User: The target is a group 1 truncated hemoglobin from Limnobacter: MMMKSIRSFAAALALAMCLPMAAQASSEKSLYEQLGGKESIRMVMDDFVVRLKADPRIGDQFAATNADRLASQLTDQVCEATGGPCKYVGADMKTAHEGMVITKAHFNALVEVLQTSMNAYSVPFDVQLEVLSMLAPMHRDVITVR

The starting antibody Fv, with heavy (HC) and light (LC) chains each numbered sequentially, is: VH: QVQLQESGPGLVKPSETLSLTCTVSGFSISGYFLHWVRQAPGKGLEWLGVIFWGGNTYYNTPFTSRLTISVDTSKNQFSLKLSSVTAADTAVYYCARESDDALLHWGQGTLVTVSS VL: EIVLTQSPDFQSVTPKEKVTITCRASQSISFILHWYQQKPDQSPKLLIKHASTLESGIPSRFSGSGSGTDFTLTINSLEAEDAATYYCQQSEIMPRTFGQGTKLEIK

The predicted pose of the binder on its target:
Amino acid sequence: MMMKSIRSFAAALALAMCLPMAAQASSEKSLYEQLGGKESIRMVMDDFVVRLKADPRIGDQFAATNADRLASQLTDQVCEATGGPCKYVGADMKTAHEGMVITKAHFNALVEVLQTSMNAYSVPFDVQLEVLSMLAPMHRDVITVR
Amino acid sequence: QVQLQESGPGLVKPSETLSLTCTVSGFSISGYFLHWVRQAPGKGLEWLGVIFWGGNTYYNTPFTSRLTISVDTSKNQFSLKLSSVTAADTAVYYCARESDDALLHWGQGTLVTVSS
Amino acid sequence: EIVLTQSPDFQSVTPKEKVTITCRASQSISFILHWYQQKPDQSPKLLIKHASTLESGIPSRFSGSGSGTDFTLTINSLEAEDAATYYCQQSEIMPRTFGQGTKLEIK
């Protein structure tokens, strides 16, 4: 059951990103292209997973998770959600978070870790804002305890 | 229209540094992932590396100690330096811009010969 | 790193015939594989991206298929102008790698 929470979080991220992407893309480039495509997304996700597992606030939730598999799944989710060619095949957010104790503080920590990884790669600020805006709808589906 | 053009010396002596510049037009260099690829005479294509956000780079394994890719946004140019060259580094060098994972836009290539 | 092996290395072909070129990856690269055409003294030209997506402006006689480790470029009804060297490239896993190339000549 614990392994589903990682996939469910990734699924909710993808769902949140699908609806507004066309309105957010410039006439020249999709958000996927602005993120540099799959290899670039993977580099950011690899860094994110390392920081996530090491974070004292939320790292225990991912202690048993295979880092390479998690990074790959997050990459596929972001790729699909931003208009790339990938297809995410994971559990939905609600199913993956059943039985977990997820607080608002845990969600905020996850967002902070993601921002740190994007900053480490100098991801342009407007691109970071687009990615983070995809997280806003997810907090209602992820947080299980106030 | 998107254009890329390589420039630099066509002849470099062994043990010296090969230095090339790619001048681009039709787009802002800071918004794209930019690659170098080479091809030895009569041989296949060899990917060298990429430069992207904030000057981050990734180099192909054989070149990690000798290759430097850099960008000059004020001139809309990016460059390649390959140190300690030998005859094995004789090749046509291409710069390219990534689009949707693939290398869609290529320069015309420039031959660099390493010879004494 | 990912090794891409193309077959055949060389093929002499007759116009109007169907030509098939294969690219095999040493491990799965999903479908993040691209095909390029290179004519003598010219830069490579992107034909197909993501295994099967035909790039704008490329004739419809070119098609691609495959996923995982086995990929195919097909030229239906070969034309004389298709004499060139063809390369596959993967960008699923850094560093990017090219296949060794397949040279097509006209009989």
């Amino acid at each position: 059951m614990m392994m589903k929470s990682i996939r469910s979080f990734a699924a909710a991220l993808a769902l949140a990103m699908c609806l507004p992407m066309a309105a957010q893309a410039s006439s020249e480039k999709s958000l996927y292209e602005q993120l540099g495509g799959k290899e670039s997304i993977r580099m950011v996700m690899d860094d994110f997973v390392v920081r996530l597992k090491a974070d004292p606030r939320i790292g225990d939730q991912f202690a048993a998770t295979n880092a390479d598999r998690l990074a790959s799944q997050l990459t596929d989710q972001v790729c699909e959600a931003t208009g790339g060619p990938c297809k995410y095949v994971g559990a939905d957010m609600k199913t993956a978070h059943e039985g977990m104790v997820i607080t608002k503080a845990h969600f905020n920590a996850l967002v902070e870790v993601l921002q740190t990884s994007m900053n480490a790669y100098s991801v342009p600020f407007d691109v970071q804002l687009e990615v983070l805006s995809m997280l806003a709808p997810m907090h209602r589906d992820v947080i299980t305890v106030r | 229209q998107v254009q890329l053009q390589e420039s630099g010396p066509g002849l470099v002596k062994p043990s010296e540094t090969l230095s090339l510049t790619c001048t681009v037009s039709g787009f802002s260099i800071s918004g794209y992932f930019l690659h170098w690829v080479r091809q030895a005479p009569g041989k296949g294509l060899e990917w060298l590396g990429v430069i992207f956000w904030g000057g981050n780079t990734y180099y192909n394994t054989p070149f990690t100690s000798r290759l430097t890719i850099s960008v000059d946004t004020s001139k809309n140019q990016f460059s390649l330096k390959l140190s300690s060259v030998t005859a094995a580094d004789t090749a046509v060098y291409y710069c390219a811009r990534e689009s949707d994972d693939a290398l869609l836009h290529w320069g015309q290539g420039t031959l660099v010969t390493v010879s004494s | 790193e990912i090794v891409l092996t193309q077959s055949p290395d060389f093929q002499s072909v007759t116009p109007k015939e169907k030509v098939t070129i294969t690219c095999r990856a040493s491990q799965s690269i999903s479908f993040i594989l691209h095909w390029y055409q290179q004519k003598p003294d010219q830069s490579p030209k992107l034909l197909i991206k993501h295994a099967s997506t035909l790039e704008s402006g490329i004739p419809s006689r070119f098609s691609g298929s495959g996923s995982g480790t086995d990929f195919t470029l097909t030229i239906n009804s070969l034309e004389a102008e298709d004499a060139a060297t063809y390369y596959c490239q993967q960008s699923e896993i850094m560093p990017r790698t090219f296949g060794q190339g397949t040279k097509l000549e006209i009989k």

Advisor: All structures here are computed, so every effect on binding is a prediction, not a measurement.

User: What does HC Y32E/W53F with LC S91N do?

Advisor: It is expected to reduce affinity sharply. Originally, HC Y32 rests on target K29, and LC S91 grazes target E39. HC W53 hydrogen-bonds to the target's Q34 backbone and packs against L35, V44 and Y121 through P124. The mutant cannot be placed reliably, and no single swap can be blamed. The start remains the working design.

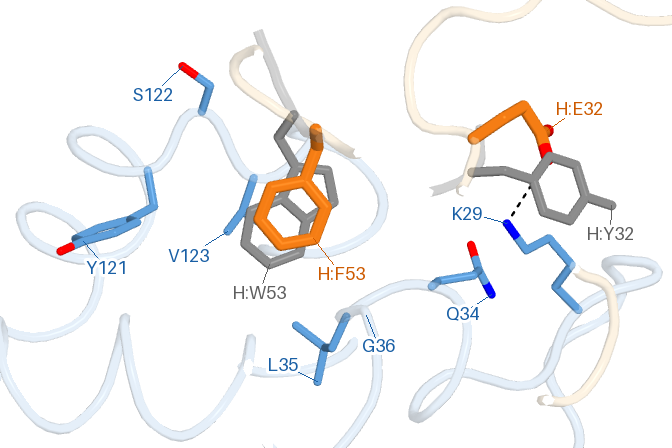
HC Y32E/W53F near target K29, Q34 and L35, with old side chains gray, new ones orange and target residues blue. These views use one predicted model apiece and draw its polar contacts as dashes; the text counts only contacts that most of the models share.

User: And HC Y32R alone?

Advisor: A large predicted loss follows, with no dependable binding mode. The ring lying against target K29 gives way to a positive side chain, which may repel that lysine.

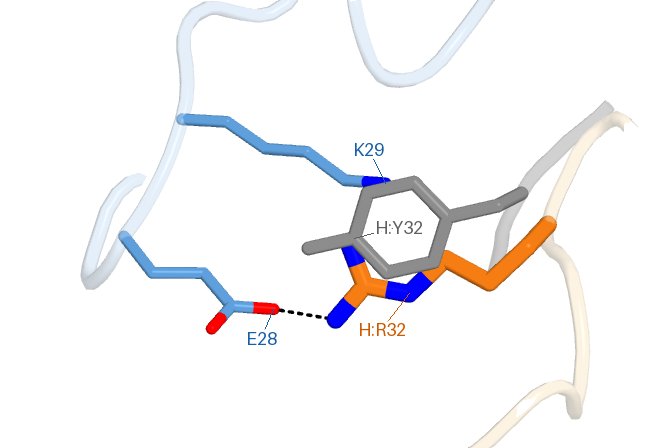
HC Y32R beside target E28 and K29.

User: What about LC E92Q?

Advisor: Predicted affinity falls steeply. LC E92 packs against target K38 and forms a salt bridge with it. Glutamine is similar in size but neutral, and the pose becomes uncertain, suggesting that the charge matters.

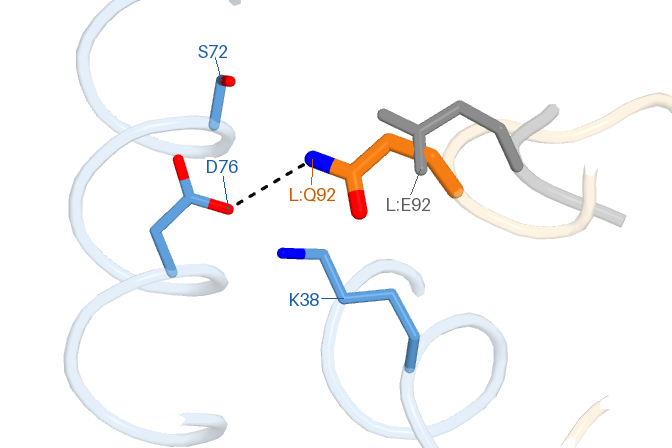
LC E92Q near target K38, S72 and D76.

User: HC E98L with LC I32D/S91K?

Advisor: This is a large predicted loss. It removes HC E98's negative charge near target E39, but adds charges at LC 32, which packs against target K38, and LC 91, beside E39. Burying those could be costly, though no reliable structure shows it.

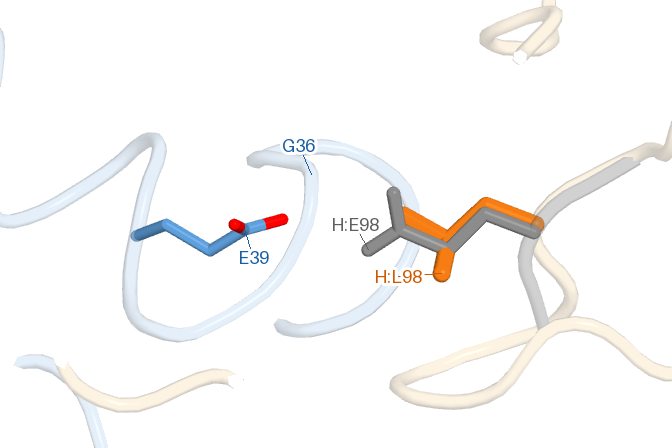
HC E98L overlaid on the earlier pose, near target G36 and E39.

User: How does HC W53L/E98N/D101F fare?

Advisor: It is expected to reduce affinity greatly, and its placement is unclear. HC D101 packs against target Y32 and hydrogen-bonds to it and to the K38 backbone. Phenylalanine cannot make those bonds, while leucine offers less surface than HC W53. The effect of HC E98N cannot be separated out.

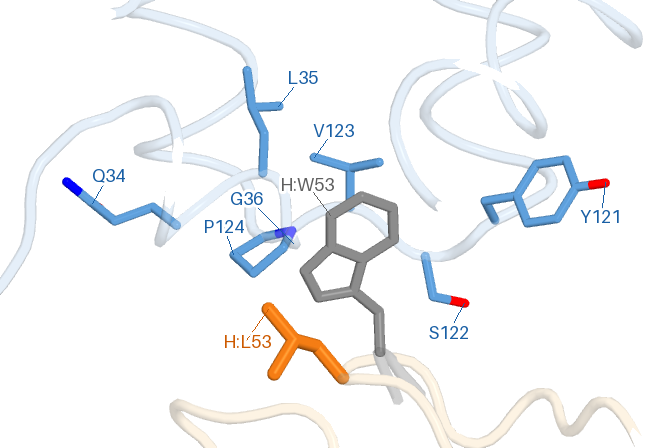
HC W53L overlaid on the earlier pose, near target L35 and Y121 through P124.

User: And HC G31D?

Advisor: Predicted affinity is essentially unchanged, so the swap is not kept. Both residues bond to target K29 through their backbone, which may explain the tolerance. HC W53 also picks up contact with target S40.

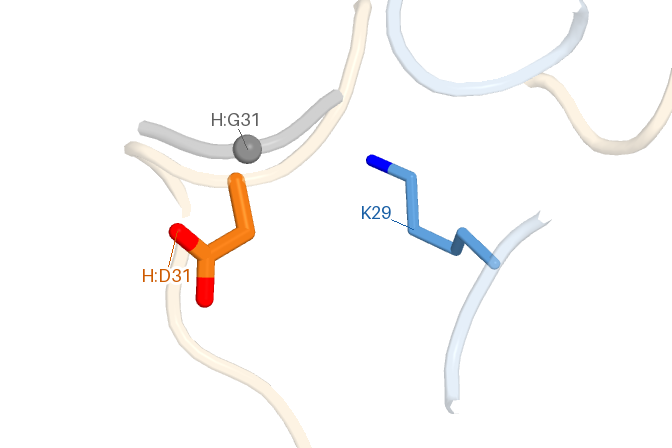
HC G31D beside target K29.

User: HC Y32L/D101F with LC I32Y?

Advisor: The prediction is a large loss, with no trustworthy pose. The HC gives up the ring against target K29 and the carboxylate bonding to target Y32, while the LC tyrosine may crowd target K38.

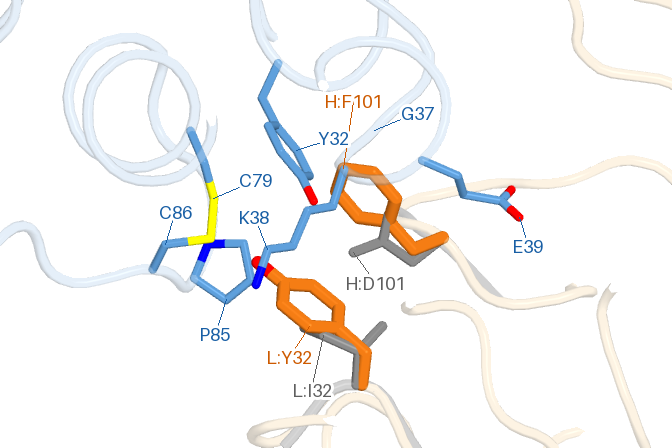
HC D101F and LC I32Y overlaid on the earlier pose, near target Y32, K38 and P85.

User: What about HC Y58L/D101Y with LC S91D?

Advisor: Expected affinity drops sharply. HC Y58 and LC S91 only brush target M43 and E39, respectively. Tyrosine may not fit HC D101's polar site, and the new LC aspartate may repel E39, but the mutant's contacts are unresolved.

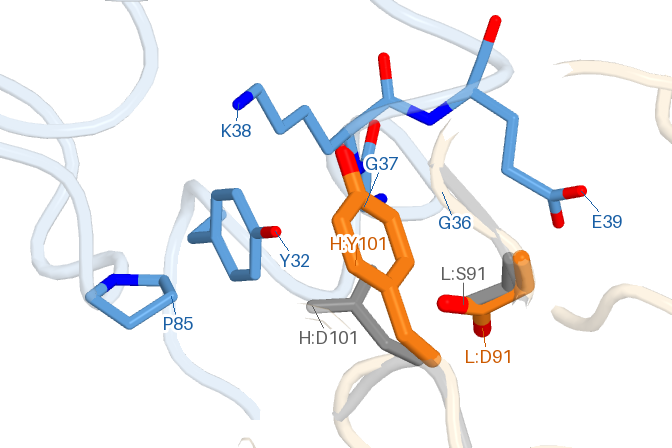
HC D101Y and LC S91D overlaid on the earlier pose, near target Y32, K38 and E39.

User: HC F52I/D100L with LC I32F?

Advisor: These swaps bring a large predicted loss. Beforehand, HC F52 lies against target M43 and Y121, HC D100's backbone bonds to target E33, and LC I32 meets target K38. The new shapes may fit poorly, but without a credible pose the cause stays open.

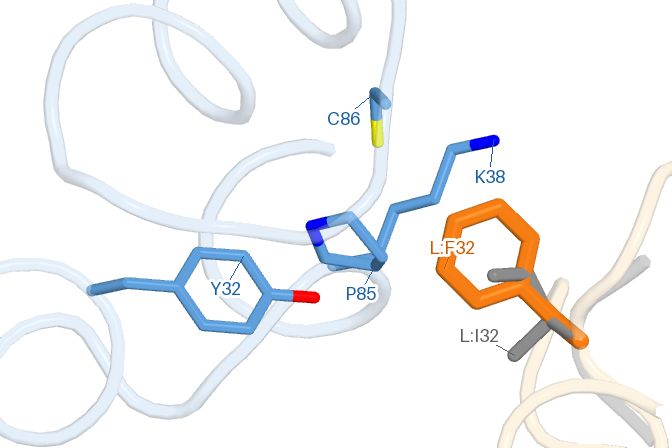
LC I32F overlaid on the earlier pose, near target K38 and P85.

User: And HC F33Y with LC I32Q/H50W?

Advisor: The mutant is expected to reduce affinity markedly and has no settled placement. HC F33 sits against target G36 and S40, and LC H50 against target P85, where larger groups may lack room. LC I32Q also puts a polar group at the packing contact with target K38.

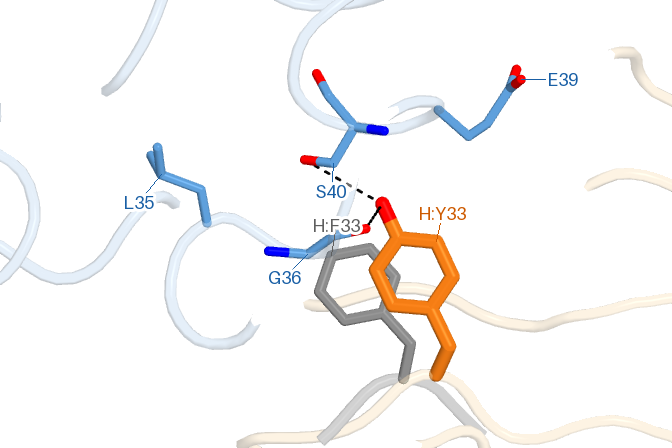
HC F33Y near target G36, E39 and S40.

User: What does HC F52M/W53F with LC I32M do?

Advisor: It is expected to enhance affinity and becomes the working design. HC M52 keeps target M43 but loses Y121. HC F53 packs against target L35, G36 and S122 through P124, without tryptophan's bond to Q34. LC M32 still meets target K38, while HC N56 loses its bond to the target's Y121 backbone. These contacts do not explain the gain, though flexible methionines might fit more comfortably.

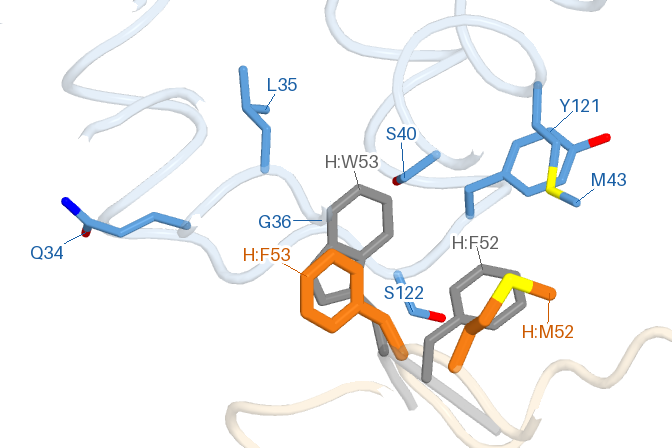
HC F52M/W53F near target L35, M43 and Y121.

User: How does HC G31D fare on this background?

Advisor: No appreciable change is predicted, and glycine stays. The backbone bond to target K29 persists, and HC N56 regains its bond to target Y121 without evident benefit.

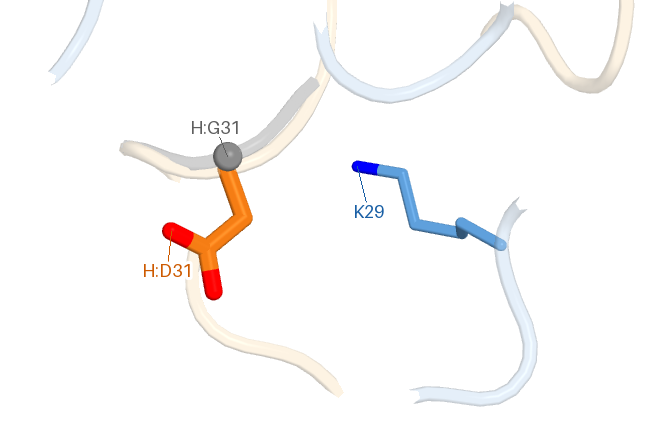
HC G31D next to target K29.

User: HC Y32F/N56Q/D101G?

Advisor: A large loss is predicted, and the pose is uncertain. HC 32 keeps a ring and HC N56 only skims target A120 through S122, so the likeliest cause, though not isolated, is losing HC D101's bonds to target Y32 and K38.

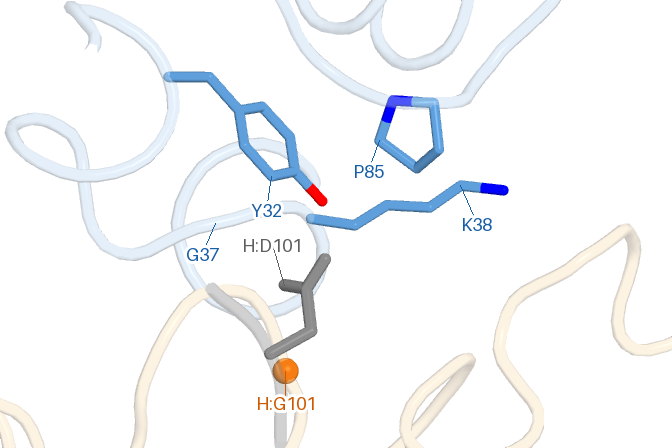
HC D101G overlaid on the earlier pose, near target Y32 and K38.

User: HC Y32I with LC M32V/E92Y?

Advisor: This is expected to reduce affinity severely. It removes the ring against target K29, shortens the LC side chain against target K38 and eliminates the salt bridge to that lysine. Any of these could contribute, and no reliable arrangement emerges.

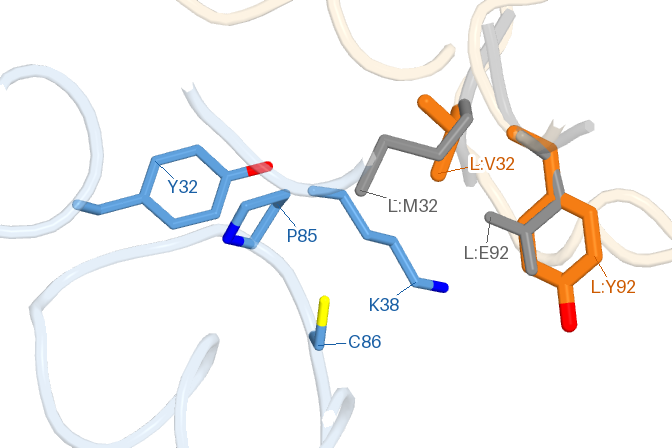
LC M32V/E92Y overlaid on the earlier pose, near target K38 and P85.

User: What about HC F33N/S99T/D101N?

Advisor: The result is a large predicted loss, with unresolved contacts. HC F33's ring against target G36 and S40 disappears. The milder swaps could also disturb HC S99's bond to target E33 and HC D101's bonds to target Y32 and K38.

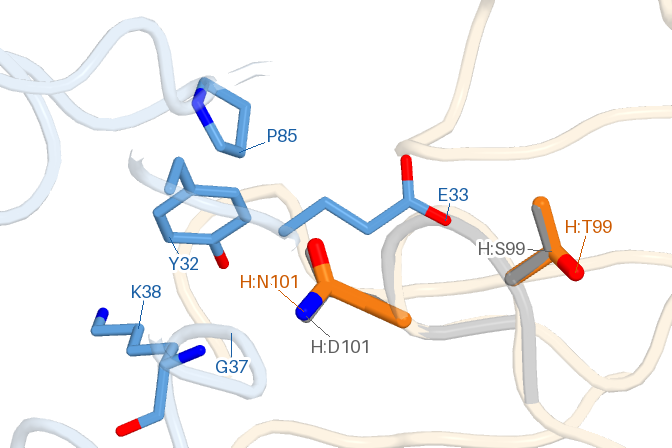
HC S99T/D101N overlaid on the earlier pose, near target Y32, E33 and K38.

User: And HC E98Q?

Advisor: It gives a predicted gain and joins the working design. HC E98 sits near the like-charged target E39. Glutamine probably relieves that repulsion, and its amide donates a hydrogen bond to the target's G36 backbone. Nearby, HC S99 loses its bond to target E33, while HC D100 now packs against that residue.

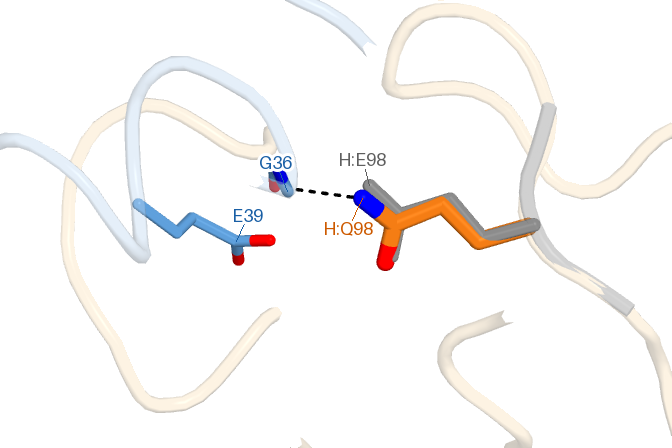
HC E98Q beside target G36 and E39.

User: What does restoring tryptophan with HC F53W do?

Advisor: Predicted affinity holds about level, so phenylalanine stays. Tryptophan recovers the bond to the target's Q34 backbone and adds packing against S40, V44 and Y121, and HC N56 also packs against Y121. However, HC D100 loses its packing against target E33 and HC D101 its bond to target K38, perhaps offsetting those additions.

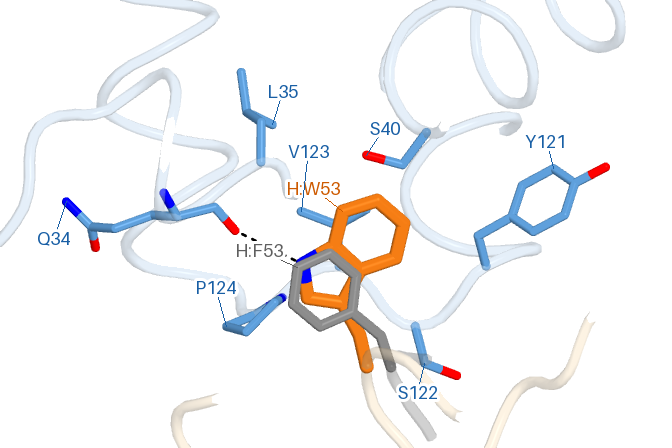
HC F53W near target Q34, L35, S40 and Y121.

User: Which design is best overall?

Advisor: HC F52M/W53F/E98Q with LC I32M, which has a confidently modelled interface and a large predicted gain over the start: VH: QVQLQESGPGLVKPSETLSLTCTVSGFSISGYFLHWVRQAPGKGLEWLGVIMFGGNTYYNTPFTSRLTISVDTSKNQFSLKLSSVTAADTAVYYCARQSDDALLHWGQGTLVTVSS VL: EIVLTQSPDFQSVTPKEKVTITCRASQSISFMLHWYQQKPDQSPKLLIKHASTLESGIPSRFSGSGSGTDFTLTINSLEAEDAATYYCQQSEIMPRTFGQGTKLEIK

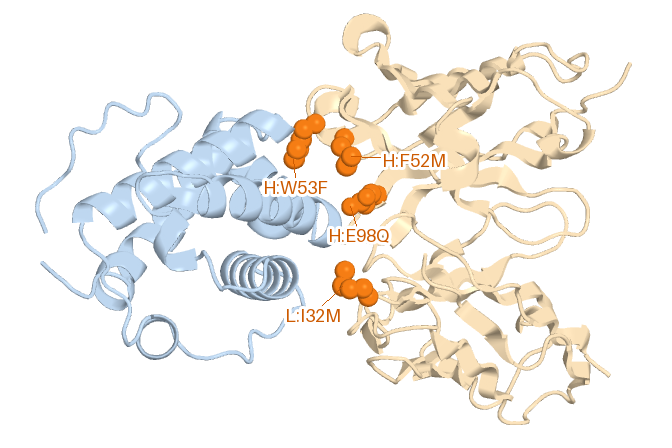
The whole final complex, with the target pale blue, the binder pale orange and side chains that differ from the start as orange spheres.

User: What does this target want from a binder?

Advisor: The predictions favor matching its charges. Single swaps support an acid at LC 92 for target K38, a neutral amide at HC 98 near target G36 and E39, and tyrosine over arginine at HC 32 against target K29. LC R96 forms a salt bridge with target E39, but is untested. Aspartate at HC 101 and phenylalanine at HC 33 look worth keeping, although both are only replaced alongside other swaps.

For packing, the predictions favor either phenylalanine or tryptophan at HC 53, against target L35 and S122 through P124. They also favor methionines at HC 52 and LC 32, against target M43 and K38, though neither earns separate credit. HC 31 makes a backbone contact and accepts glycine or aspartate. The predictions argue against like charges facing target K29 or E39, against neutralizing LC E92 and, more tentatively, against bulky rings at HC 101 or LC 32.